Side chains at a nanobody interface with GILT

An arginine sits on a strand of the target, just past a short loop and near an aspartate, so an approaching binder meets both kinds of charge. The target is gamma interferon inducible lysosomal thiol reductase (GILT) from Agaricomycetes, and the binder is a nanobody. Every structure and binding effect described here is computed rather than measured.

Target sequence: MYLPLLTLLFVLVSASPHVPLVDQTASDRTFDSRVPVQLGVMSKCPDALLCESTFNEVLGKVGDKMDLSLVYVAKFDESEPDFGGIICKHGAEECAGNVQQLCIAKYASPDQWWNFVQCQNFEGTAQIGKPSVALKCAEAAQIDWNASGAGQCAGEDGSGKEDEGVDLLRKSVRLAHDLEVTKSCTIIINSRRVCVHDGTWKECEGGHTVNDFVRQINDEYDRLNSFRG

Starting nanobody: EVQLLESGGGEVQPGGSLRLSCAASGFILGAQVMSWYRQAPGKQREWVSVIRSNFREEYAESVKGRFTISRDNAKNTLYLQMSSLRAEDTAVYYCVRFRGSFDPDNEDDVDYWGQGTLVTVKP

Each step mutates the incumbent, the best design so far, and is compared with it.

The binder's S101, in CDR3, lies against target R34 and D67, with a backbone-to-backbone hydrogen bond to R34 and a hydrogen bond to D67. What does S101→V do?

Prediction: Computed binding goes down. The variant cannot be placed reliably, but valine lacks the hydroxyl and branches near the backbone, which may suit this polar spot poorly.

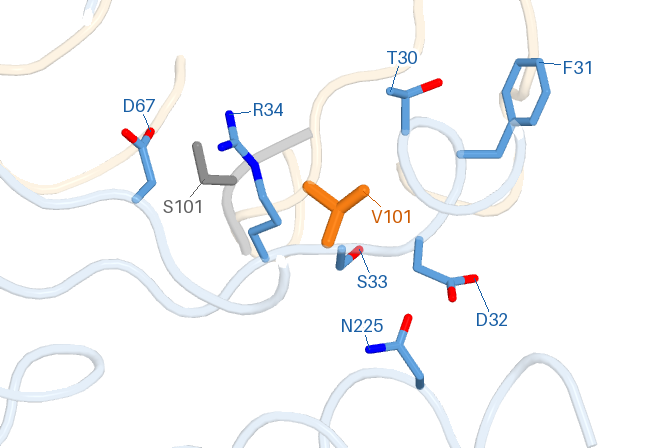
S101→V laid onto the earlier pose, with the old side chain gray, the new one orange, and target residues including R34 and D67 blue. In every panel, a dashed line is a polar contact in that particular model; the text counts only contacts that most of the models share.

Next door, the binder's F102 rests on target loop residues F31, D32 and S33. What if S101→P and F102→G come together?

Prediction: The pair ranks lower, and its pose is uncertain. Proline removes both the hydroxyl and the backbone NH, though this step alone cannot assign blame.

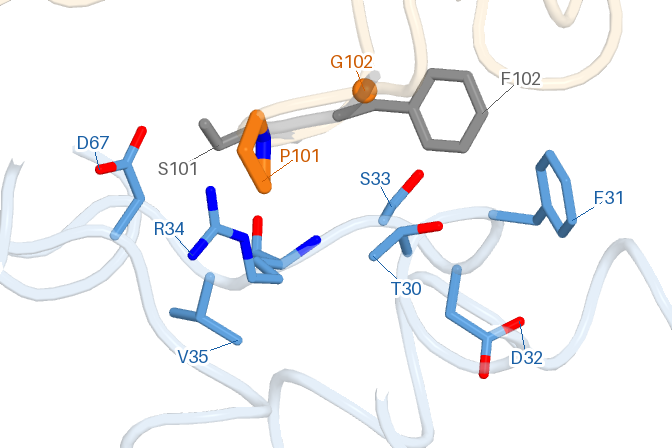
S101→P and F102→G laid onto the earlier pose, near target F31, D32, S33, R34 and D67.

And F102→G by itself, taking the ring off that loop while the serine stays?

Prediction: Computed binding goes up sharply, and this becomes the incumbent. Glycine only grazes target D32, so contacts do not explain the gain; perhaps CDR3 settles more easily with less bulk and more flexibility. The comparison also points to proline as the previous step's liability.

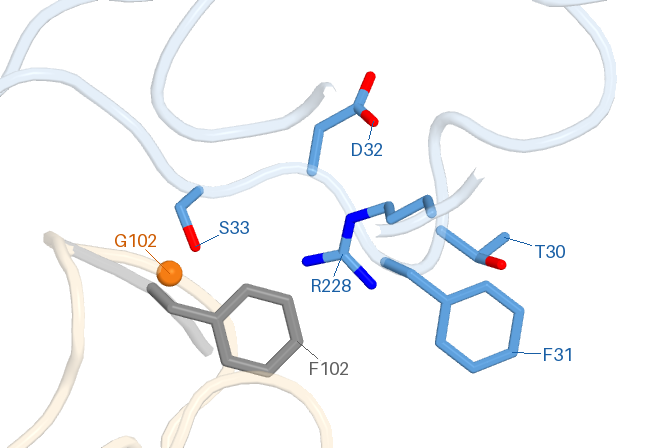
F102→G beside target F31, D32 and S33.

In CDR2, the binder's R56 hydrogen-bonds to the backbone of target A108, while S101 still engages target R34 and D67. How do R56→Y and S101→R fare together?

Prediction: This is a far poorer predicted binder, with no dependable pose. A long cation beside target R34 could be unwelcome, but either mutation may be responsible.

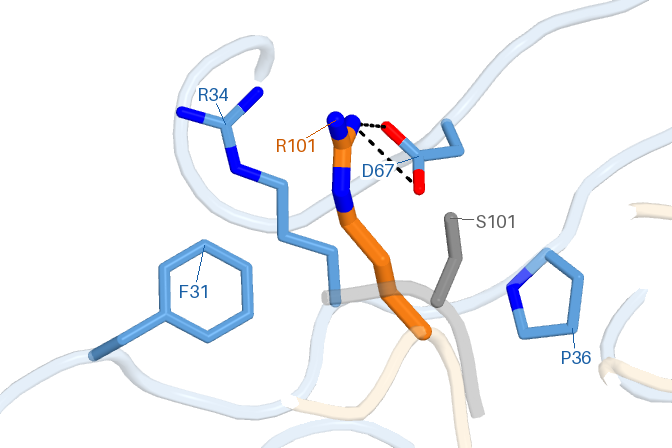
S101→R with target F31, R34, P36 and D67.

The incumbent's S53, in CDR2, only brushes target strand residues Q38 and S69. What follows from S53→R?

Prediction: The ranking is about the same, and the incumbent stays. Arginine reaches target P36 and forms a salt bridge with D67, while binder N54 gains packing and a hydrogen bond at target A105. The cost of desolvating and ordering an arginine may cancel these gains.

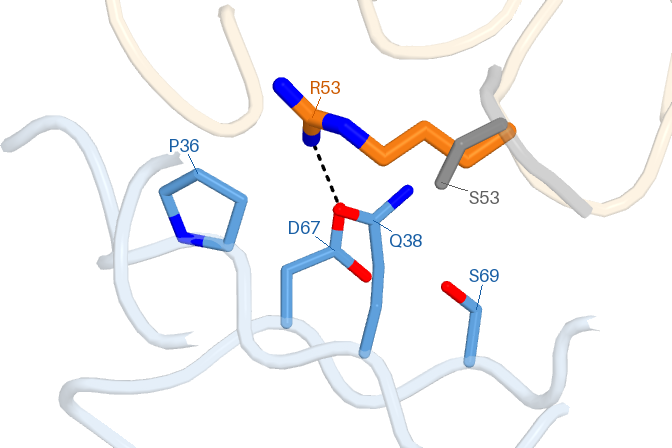
S53→R with target P36, Q38, D67 and S69.

What about R56→A, trimming the binder side chain that bonds to the backbone of target A108?

Prediction: Predicted affinity is much lower. Alanine scarcely reaches target K106, and a new hydrogen bond from binder N54 to the backbone of target A105 does not compensate. Arginine's reach or charge seems to matter here.

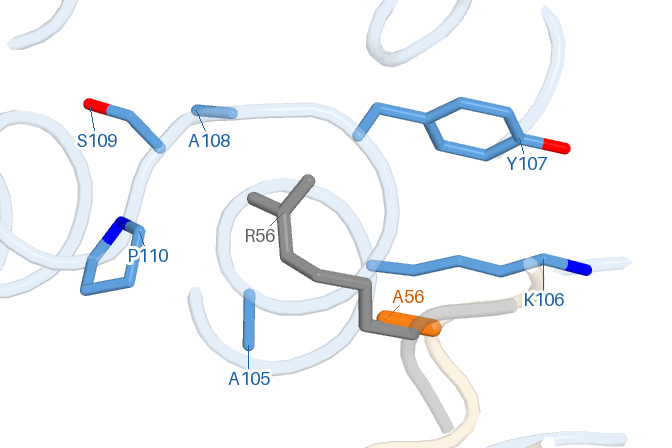
R56→A near target A105, K106 and A108.

In CDR1, the binder's Q32 hydrogen-bonds to target S191. How does Q32→E, similar in shape but charged, compare?

Prediction: The mutation is predicted to be harmless but no help, and is not kept. Glutamate retains only a light touch on S191. Binder R99 and S101 gain hydrogen bonds to target S33 and R34 respectively, while S101 loses its bond to D67, so the changes may balance.

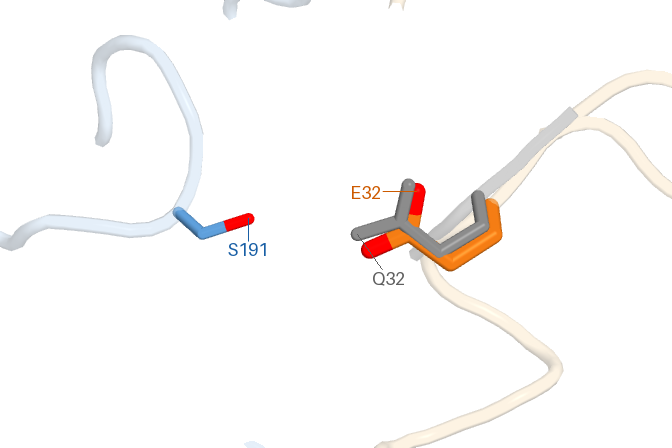
Q32→E beside target S191.

Suppose S101→W puts an aromatic ring where the binder's serine meets target R34 and D67. What then?

Prediction: It ranks far lower, and no trustworthy pose emerges. Tryptophan is probably too large to let the two backbones pair.

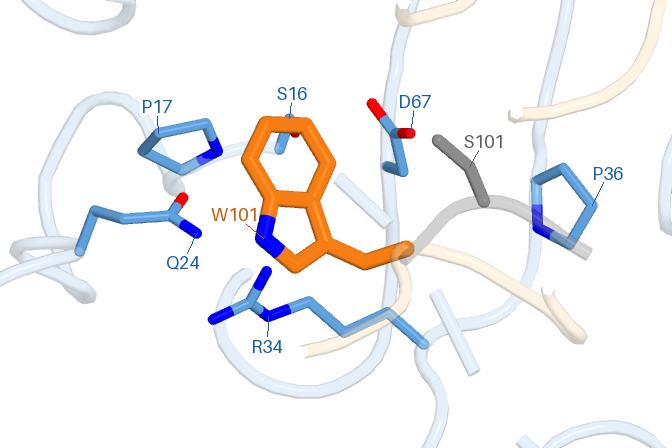
S101→W with target residues including R34, P36 and D67.

The binder's G30, in CDR1, lightly touches target helix residue L175. What happens when G30→V accompanies S101→Q, at the position facing target R34 and D67?

Prediction: Computed binding goes down steeply, and the placement is unresolved. Glutamine may be too long despite being polar, or CDR1 may need its glycine; the effects cannot be separated.

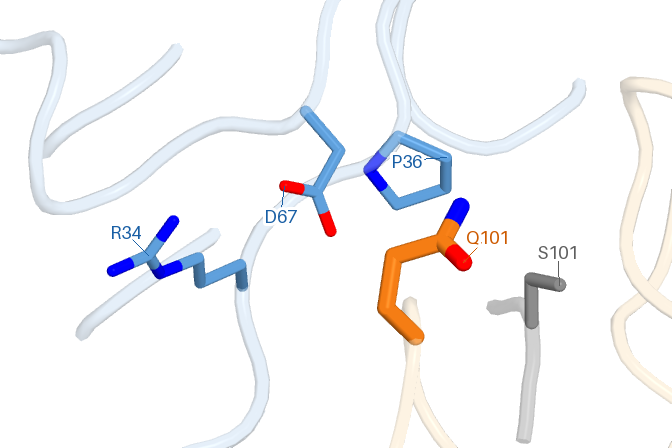
S101→Q with target R34, P36 and D67.

Also in CDR1, A31 makes glancing contact with target Q38, L175 and L179. What comes of A31→V?

Prediction: The variant is a poorer predicted binder. Valine does pack against those residues, but binder F55 loses its contact with target L102. Filling one space may shift the nanobody away from another.

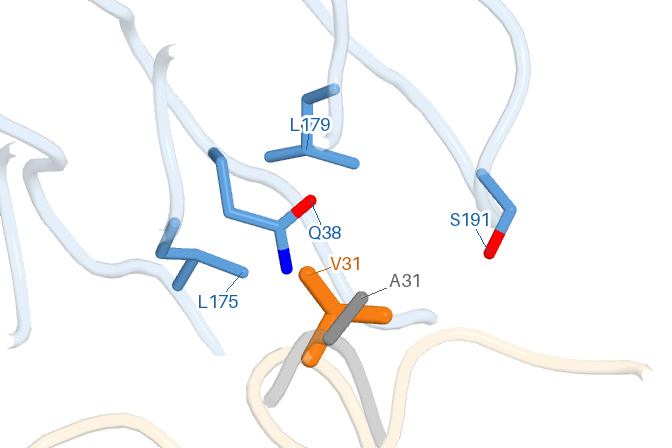
A31→V among target Q38, L175, L179 and S191.

Binder S53 skims target Q38 and S69, and S101 bonds to R34 and D67. Where does S53→L with S101→D rank?

Prediction: It ranks higher, and both mutations are carried forward. Leucine lies against target P36. Aspartate keeps the backbone pairing with R34 and adds a salt bridge and another hydrogen bond to it, although it also sits against the like-charged D67. Binder N54 now engages target A105, and binder D108 meets target F227. Nonpolar packing and a short acid beside arginine are both plausible benefits, but neither mutation earns the credit alone.

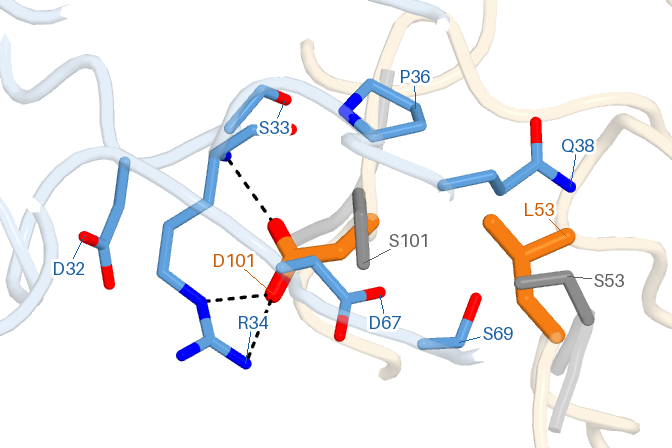
S53→L and S101→D with target residues including R34, P36 and D67.

The binder's D103, in CDR3, has no lasting contact with the target. What is the effect of D103→S?

Prediction: Computed binding is essentially unchanged, so aspartate stays. Serine finds no steady partner either, which probably explains the indifference.

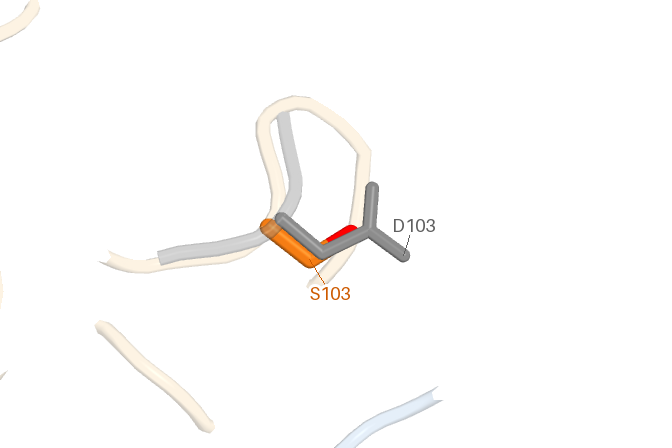
D103→S, with no target residue close enough to draw.

Further along CDR3, D109 hydrogen-bonds to target S33. What does removing its charge with D109→N do?

Prediction: Predicted affinity is higher, giving a new incumbent. Asparagine bonds to both S33 and target R228, while binder D108 forms a salt bridge with R228. Binder R99 trades packing on target L224 for S33, and D101 loses its packing and extra hydrogen bond with R34. A neutral amide may let neighbouring side chains arrange better around R228.

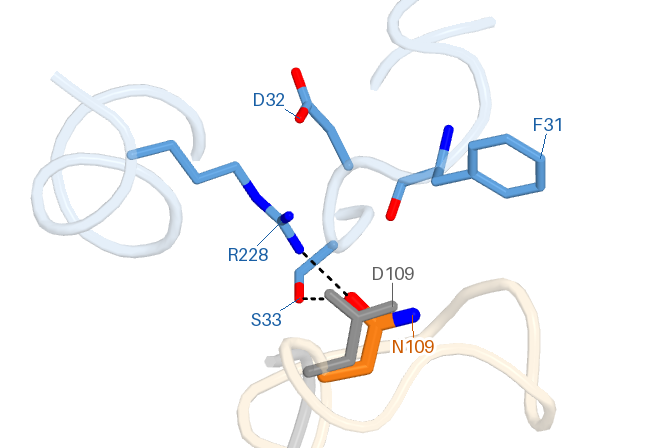
D109→N with target F31, D32, S33 and R228.

In this incumbent, binder R56 only grazes target A105, K106 and A108. How does the charge reversal R56→E fare?

Prediction: It is predicted to be very harmful and is not kept. Glutamate makes no stable contact, despite the nearby lysine. Binder N54 loses its packing on A105, and framework N73 its hydrogen bond to the backbone of target K171. The arginine may help seat this whole region, since its faint direct contacts do not explain so large a loss.

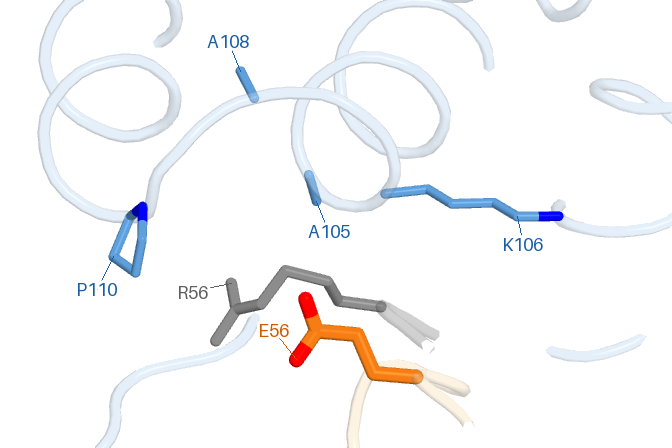
R56→E near target A105, K106, A108 and P110.

The best design overall carries S53→L, S101→D, F102→G and D109→N. It ranks far higher than the start, and its interface is modelled with confidence.

Final nanobody: EVQLLESGGGEVQPGGSLRLSCAASGFILGAQVMSWYRQAPGKQREWVSVIRLNFREEYAESVKGRFTISRDNAKNTLYLQMSSLRAEDTAVYYCVRFRGDGDPDNEDNVDYWGQGTLVTVKP

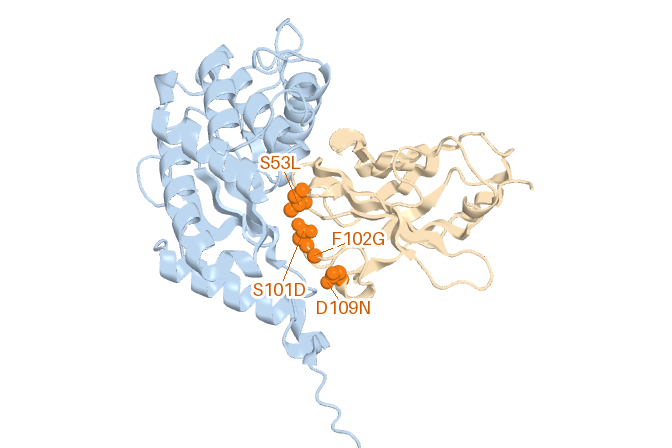
The final complex, with the target pale blue, the binder pale orange, and side chains that differ from the start as orange spheres.

What, then, does this target want from a binder? In CDR3, the predictions favor a short polar residue at 101 that pairs with the backbone of target R34: serine, or aspartate as tested alongside a leucine at 53 that covers target P36. They favor glycine over phenylalanine at 102, and a neutral amide at 109 beside the acidic D108, both facing target R228. In CDR2, they favor keeping arginine at 56.

On the target's helices, the modelled interface also uses hydrophobic binder residues, I28 against D178 and L179 and F55 against L102, K106, L168 and K171, with a salt bridge from binder E57 to K106. No step varies these binder positions.

The predictions argue against valine, proline or a bulky side chain at 101, alanine or glutamate at 56, and valine at 31. Added contacts alone are a poor guide, because computed binding depends on how the rest of the interface responds.